Q: The target is a bacterial S-adenosylmethionine tRNA ribosyltransferase, or possibly one domain of it.

Target sequence: MAAQNNDTRGSNRDVRTAIMQLLAARGPDKTICPSEAARRVRPDAWRPLLPIVREAAGQLAAAGTIVVQQGDRTVDVADARGPIRLALASGKSQQQNSQDEKPDP

Starting nanobody, numbered sequentially: EVKLVESGGGLVQPGGSLRLSCAASGSIVRFYLMGWYRQTPGKQRDLVADINDEGDTYYGDSVKGRFTISRDNTKNTVYLQMNSLKPEDTAVYYCYGEDYDDHEYWGQGTQVTVSS

In silico complex, binder last:
Amino acid sequence: MAAQNNDTRGSNRDVRTAIMQLLAARGPDKTICPSEAARRVRPDAWRPLLPIVREAAGQLAAAGTIVVQQGDRTVDVADARGPIRLALASGKSQQQNSQDEKPDP
Amino acid sequence: EVKLVESGGGLVQPGGSLRLSCAASGSIVRFYLMGWYRQTPGKQRDLVADINDEGDTYYGDSVKGRFTISRDNTKNTVYLQMNSLKPEDTAVYYCYGEDYDDHEYWGQGTQVTVSS
């Protein structure tokens, strides 16, 4: 993959900002998915941003500001396969089991 | 096949209101996100609002405080209440849905025209 370095850096910054703004608006008990962040940055061309969102999520998780989740587990984004959720790491967001918040009808 | 069908568009005066509805029909697909884009001729589609399966909402800056999105997960239906309409809101409004595997689904669009 021959990504544009300047576009990737700017997109990464914009994506990190979108992640933190969405999480702040939702609060420590809620999650977002990567498509929500991507759509805020580029509503008409969001899907190509998904790898950048995963990269940004890894950076924010390494900095301790968010956690990456699959189902009720906190995971390392580098090891995760399939859909992930992002959440604030601090305060009341440390509900590891996600018991009543699974997206199930 | 999943089909999204919009309704509720039309012609309205500035300051008026419209309520858009969009229902999914066909095979059983669960949507994580449902929402609305709009497009004016010659421009890219803009995200108007969306709502996830937990009821968390997003609104574009130009519609905050005037539009309200809601959904009924049991009917796979999303609604957009549009109040205080302005000529700048004139557009084709497209319903969309995103499932849990990042697949996107689109309606055919409904025209909203705000003019005196």

A: Every structure and outcome here is a model's prediction, plausible but not confirmed by measurement.

Q: What does D53→S do in the binder's CDR2?

A: It is disfavored by the calculation. D53 has no steady target contact, yet with serine the model cannot place the binder confidently. The contacts do not explain why.

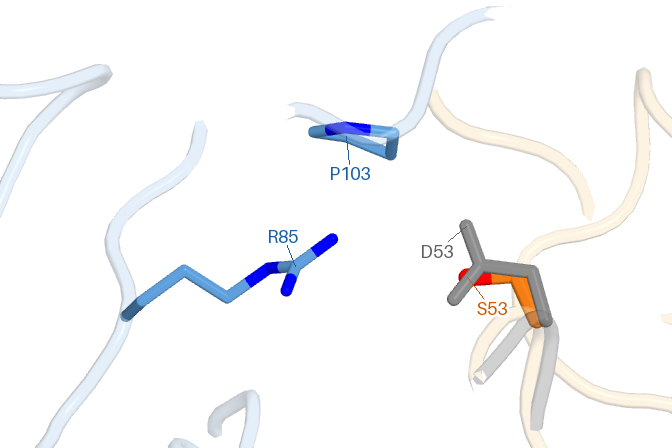
D53→S, overlaid on the earlier pose near target R85 and P103, with the old side chain gray, the new one orange and target residues blue. The close-ups each come from a single predicted structure, whose polar contacts are dashed; only those that persist from model to model count as bonds in the text.

Q: What about Y58→F, also in CDR2?

A: This is predicted to be damaging. Y58 rests against target R40, and with phenylalanine the pose becomes uncertain. Only a hydroxyl is removed, so polarity may matter here.

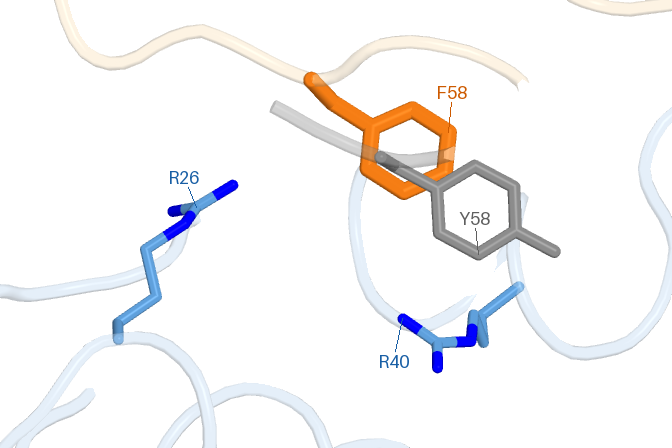
Y58→F with target R26 and R40.

Q: And Y58→H together with R30→M in CDR1?

A: The calculation disfavors the pair, and no reliable pose emerges. Binder R30 has no lasting target contact, while histidine replaces the ring lying on target R40. Either mutation could be responsible.

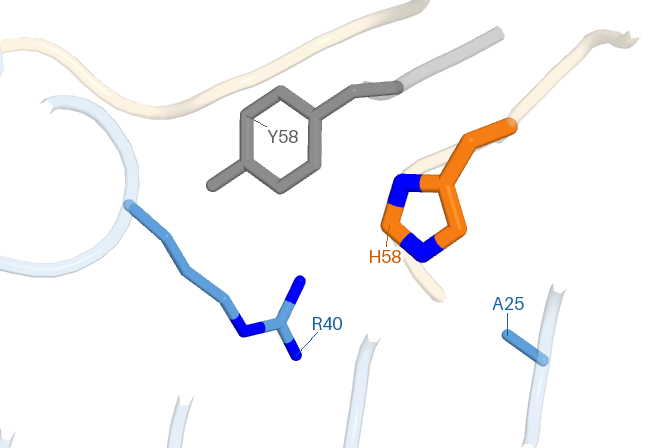
Y58→H with target A25 and R40.

Q: Suppose Y58→H comes with Y100→D in CDR3?

A: That is also predicted to be damaging. Y100 only grazes target P83 and R85, and the variant has no dependable placement. Histidine is common to both pairs but is never tested alone.

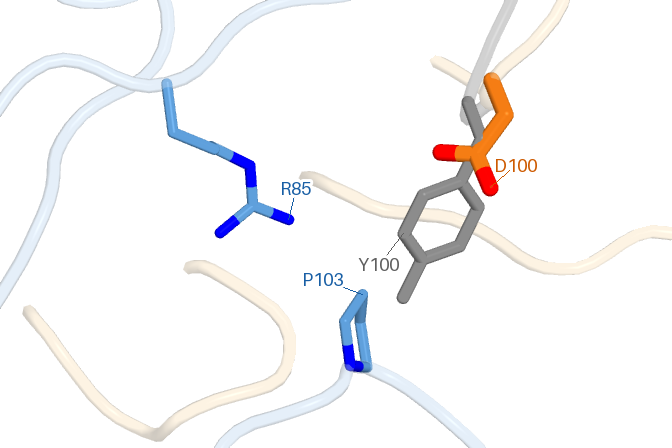
Y100→D, overlaid on the earlier pose near target R85 and P103.

Q: How do D56→S in CDR2 and E98→M in CDR3 fare?

A: They are disfavored, leaving the pose unresolved. D56 forms salt bridges with target R26 and K30, while E98 pairs with target R39 and hydrogen-bonds to S35. Both charges disappear at once, so this trial cannot separate their effects.

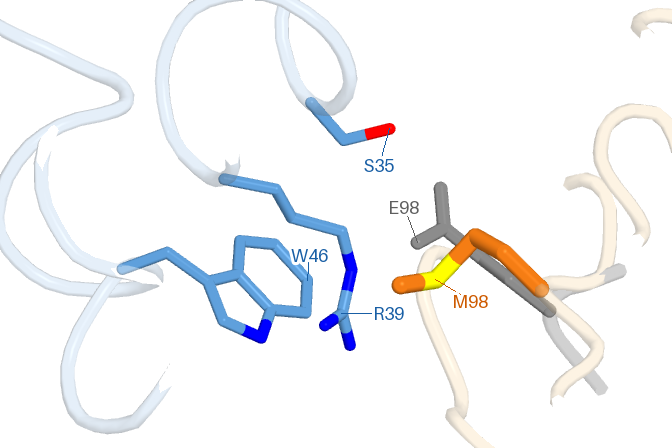
E98→M with target S35, R39 and W46.

Q: What happens with D56→S alone?

A: It is strongly favored by the calculation and becomes the best design so far. Serine gives up both salt bridges but still lies against target R26. Binder Y32 gains a hydrogen bond to the backbone of target C33, and binder N52 gains one to target E36, although binder D50 now sits near that same acid. A smaller, neutral residue may let the loop settle better. The result also implicates E98→M in the previous trial.

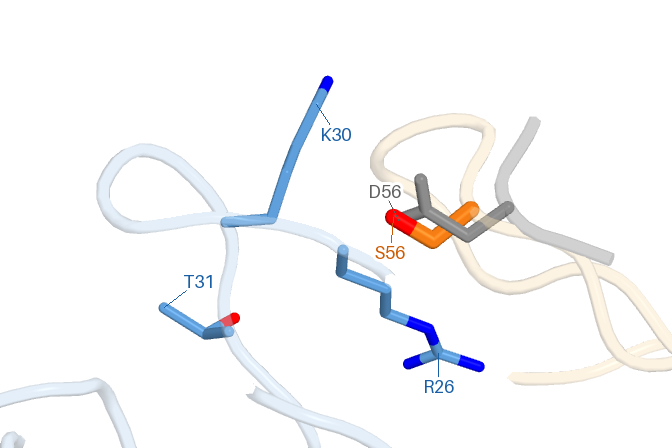
D56→S with target R26, K30 and T31.

Q: With S56 in place, what about Y32→N in CDR1 and D50→I in CDR2?

A: The pair is predicted to be severely damaging. Y32 touches target C33, E36 and R85, hydrogen-bonding to the first two. Isoleucine would remove the like-charge pairing of D50 with target E36, but the model finds no convincing pose, and the two effects cannot be separated here.

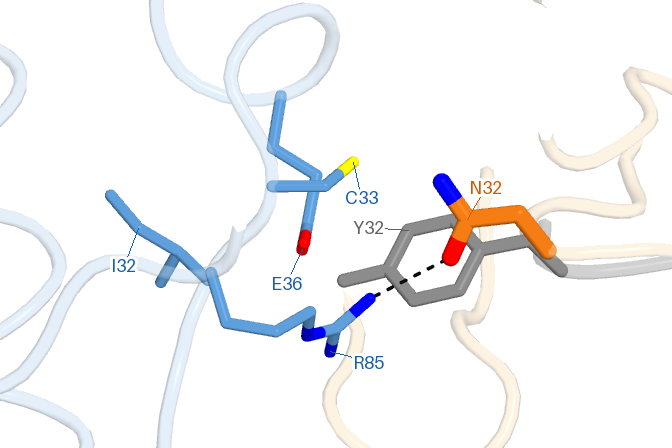
Y32→N with target I32, C33, E36 and R85.

Q: What comes of S56→G with Y58→Q?

A: These are predicted to be advantageous, and both are carried forward. Glycine only brushes target R26, while neighboring binder T57 gains a backbone hydrogen bond to it. Glutamine trades tyrosine's contact with target R40 for packing on L22 and a hydrogen bond to the E36 backbone. Binder N52 also packs against target E36. A flexible loop and a slender polar side chain may fit more closely, though neither mutation can be credited alone.

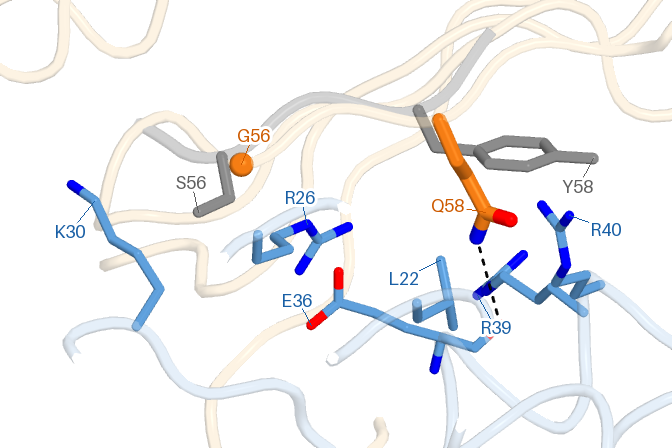
Y58→Q and S56→G with target L22, R26, K30, E36, R39 and R40.

Q: And D50→I by itself on that design?

A: The calculation strongly disfavors it. Removing an acid near target E36 looks sensible, yet the binder loses its well-defined placement. A branched hydrophobic group may suit this charged neighborhood poorly, and it could account for the earlier result with Y32→N.

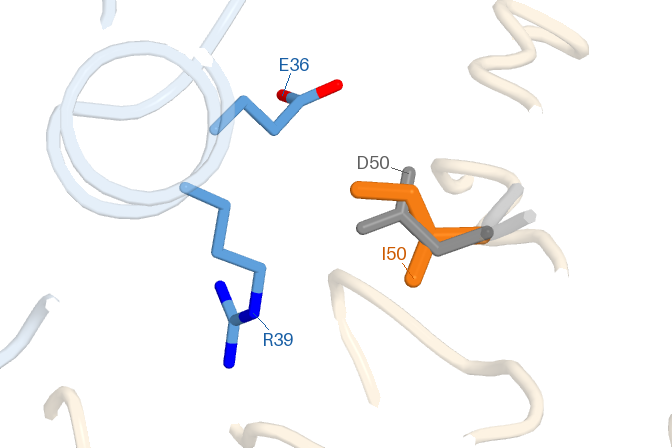
D50→I with target E36 and R39.

Q: What if Y32→N is paired with D102→Y in CDR3?

A: This combination is favored and becomes the best design so far. Asparagine exchanges tyrosine's several contacts for a hydrogen bond to target R85. Y102 keeps the backbone hydrogen bond that D102 makes to target R47 and adds packing against S35, W46 and L50. Covering that partly hydrophobic patch plausibly helps, but neither mutation is isolated.

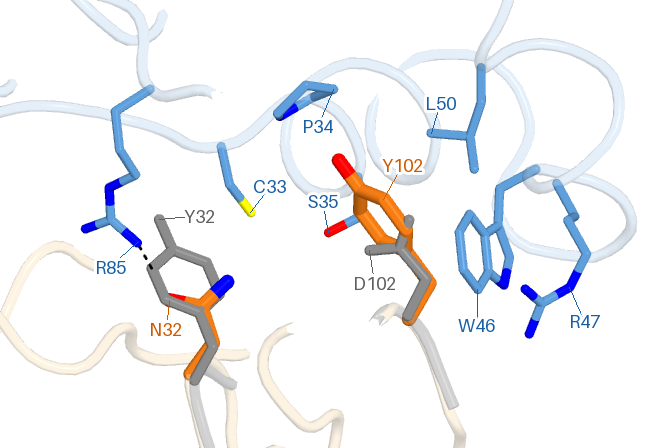
D102→Y and Y32→N with target C33, P34, S35, W46, R47, L50 and R85.

Q: How does the binder respond to G56→L and Y102→T?

A: The predicted damage is large, and no trustworthy pose remains. Leucine adds bulk where glycine skims target R26, while threonine removes the ring covering target S35, W46 and L50. Crowding, lost packing or both could be the cause.

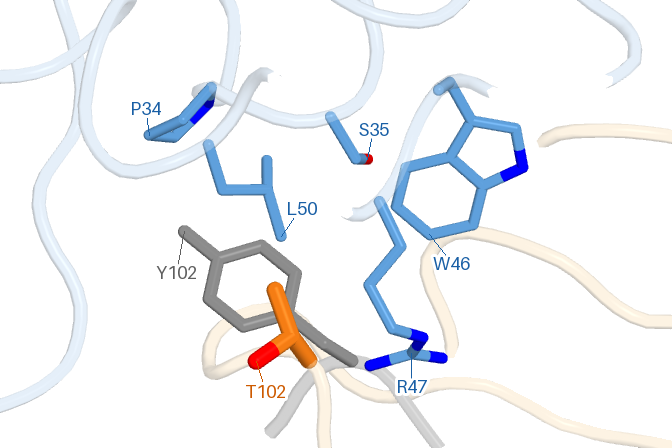
Y102→T with target P34, S35, W46, R47 and L50.

Q: What does D50→Y do?

A: It is heavily disfavored by the calculation. Tyrosine replaces the like-charge pairing with hydrogen bonds to target R26 and E36 and packing on E36, and binder N32, E98 and Y100 also gain contacts. However, binder framework residue Y37 loses its hold on target P43, and Q44 loses its hydrogen bond to target D44. The ring may shift the binder, so that local gains cost it the framework contacts.

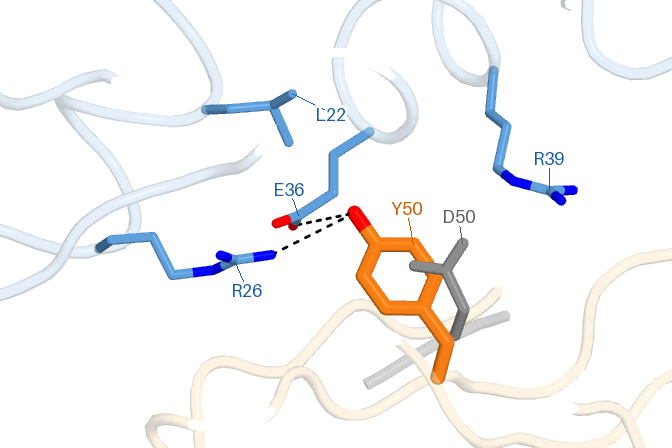
D50→Y with target L22, R26, E36 and R39.

Q: And Y96→F, at the base of CDR3?

A: It is predicted to be tolerated, with essentially no change, so the best design so far keeps Y96. Phenylalanine loses the hydrogen bond to target R39 but still packs against it, suggesting that the hydroxyl is dispensable.

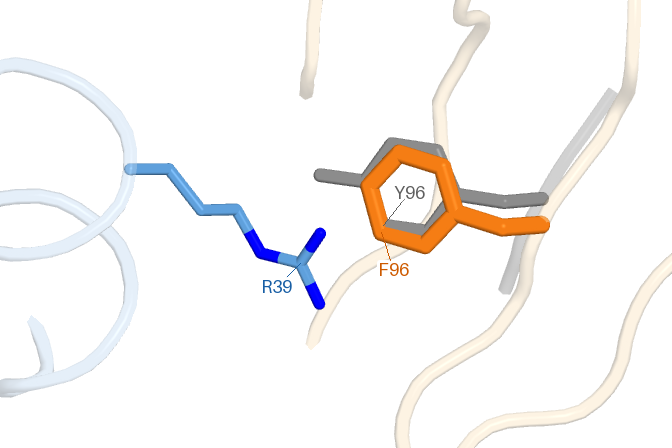
Y96→F with target R39.

Q: What about E98→D with Y100→F?

A: The calculation disfavors them. Aspartate keeps the salt bridge to target R39 but loses the hydrogen bond to S35, and F100, like tyrosine, hardly reaches target P83 and R85. Binder Y102 shifts its packing from target W46 to P34. The shorter acid may lack the necessary reach, although phenylalanine could contribute.

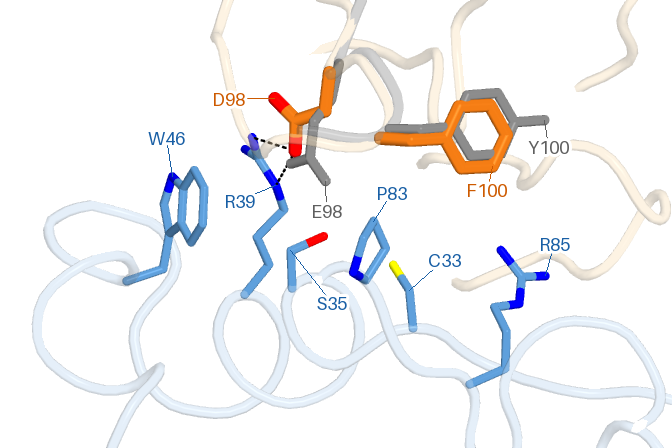
E98→D and Y100→F with target C33, S35, R39, W46, P83 and R85.

Q: What follows from D53→N and E98→R?

A: They are predicted to be very damaging, and the binder adopts a different pose. In the best design so far, D53 forms a salt bridge with target R85, whereas asparagine makes no steady contact. R98 loses glutamate's bonds to target S35 and R39 and ends up near another positive charge, target R54. Removing two acids and adding a base probably conflicts with this arginine-rich surface.

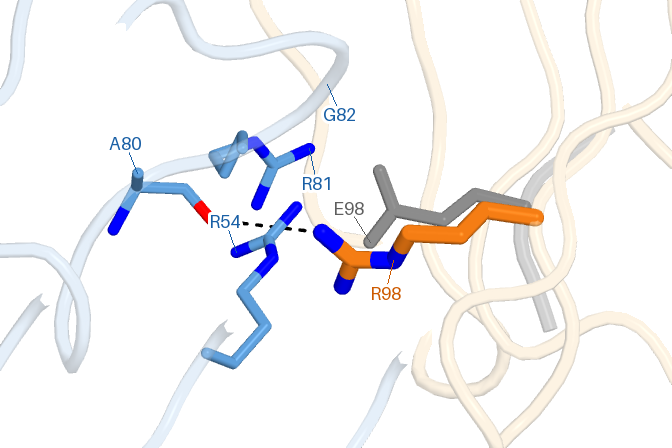
E98→R, with the old binder overlaid on the new pose, near target R54, A80, R81 and G82.

Q: And Y96→L with E98→G?

A: These are strongly disfavored. Leucine scarcely meets target R39, and glycine makes neither of glutamate's bonds to R39 and S35. Binder L33 also loses its packing on target C33. A new hydrogen bond from binder Q58 to target R40 apparently cannot compensate for two residues letting go of R39.

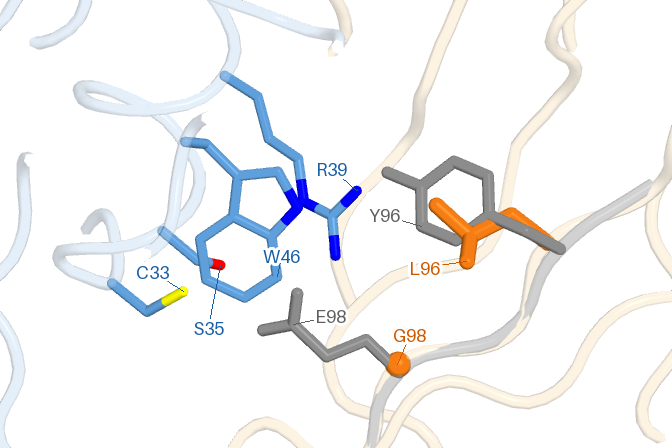
E98→G and Y96→L with target C33, S35, R39 and W46.

Q: Which design is best overall?

A: The one carrying Y32→N, D56→G, Y58→Q and D102→Y. The calculation favors it far above the start and models its interface with confidence.

Final sequence: EVKLVESGGGLVQPGGSLRLSCAASGSIVRFNLMGWYRQTPGKQRDLVADINDEGGTQYGDSVKGRFTISRDNTKNTVYLQMNSLKPEDTAVYYCYGEDYDYHEYWGQGTQVTVSS

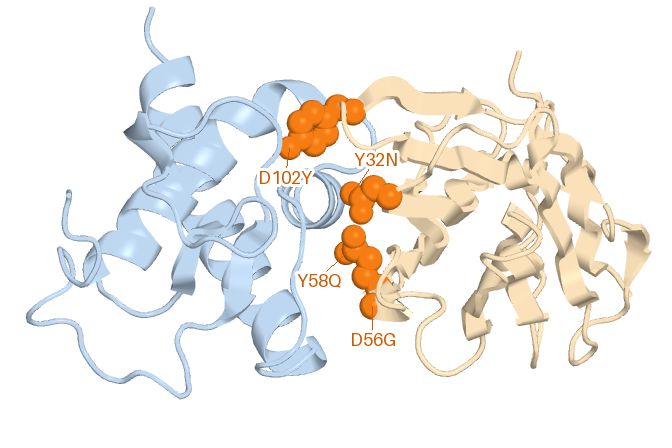
The final complex, with the target pale blue, the binder pale orange and side chains that differ from the start as orange spheres.

Q: What does this target want from a binder?

A: The predictions favor acidic and aromatic side chains around target R39. Binder E98 and E104 form salt bridges with it, Y37 hydrogen-bonds to it, and a ring at 96, either tyrosine or phenylalanine, packs against it. Every variant replacing E98 is disfavored, though each carries a second mutation. Nearby, the favored design lays Y102 across target S35, W46 and L50, while framework Y37 and Q44 hold target P43 and D44.

Across CDR1 and CDR2, the predictions favor mostly polar partners: N32, D53 and E54 for target R85, and N52 for target E36, which binder L33 also packs against. Near target R26, they favor a small neutral residue at 56, with glycine accompanied by glutamine at 58.

They argue against removing the acids at 53 and 98, or putting a bulky residue at 50, even to relieve an apparent charge clash. More contacts do not guarantee better predicted binding: the salt bridges of D56 are expendable, and the extra bonds of Y50 come with losses elsewhere.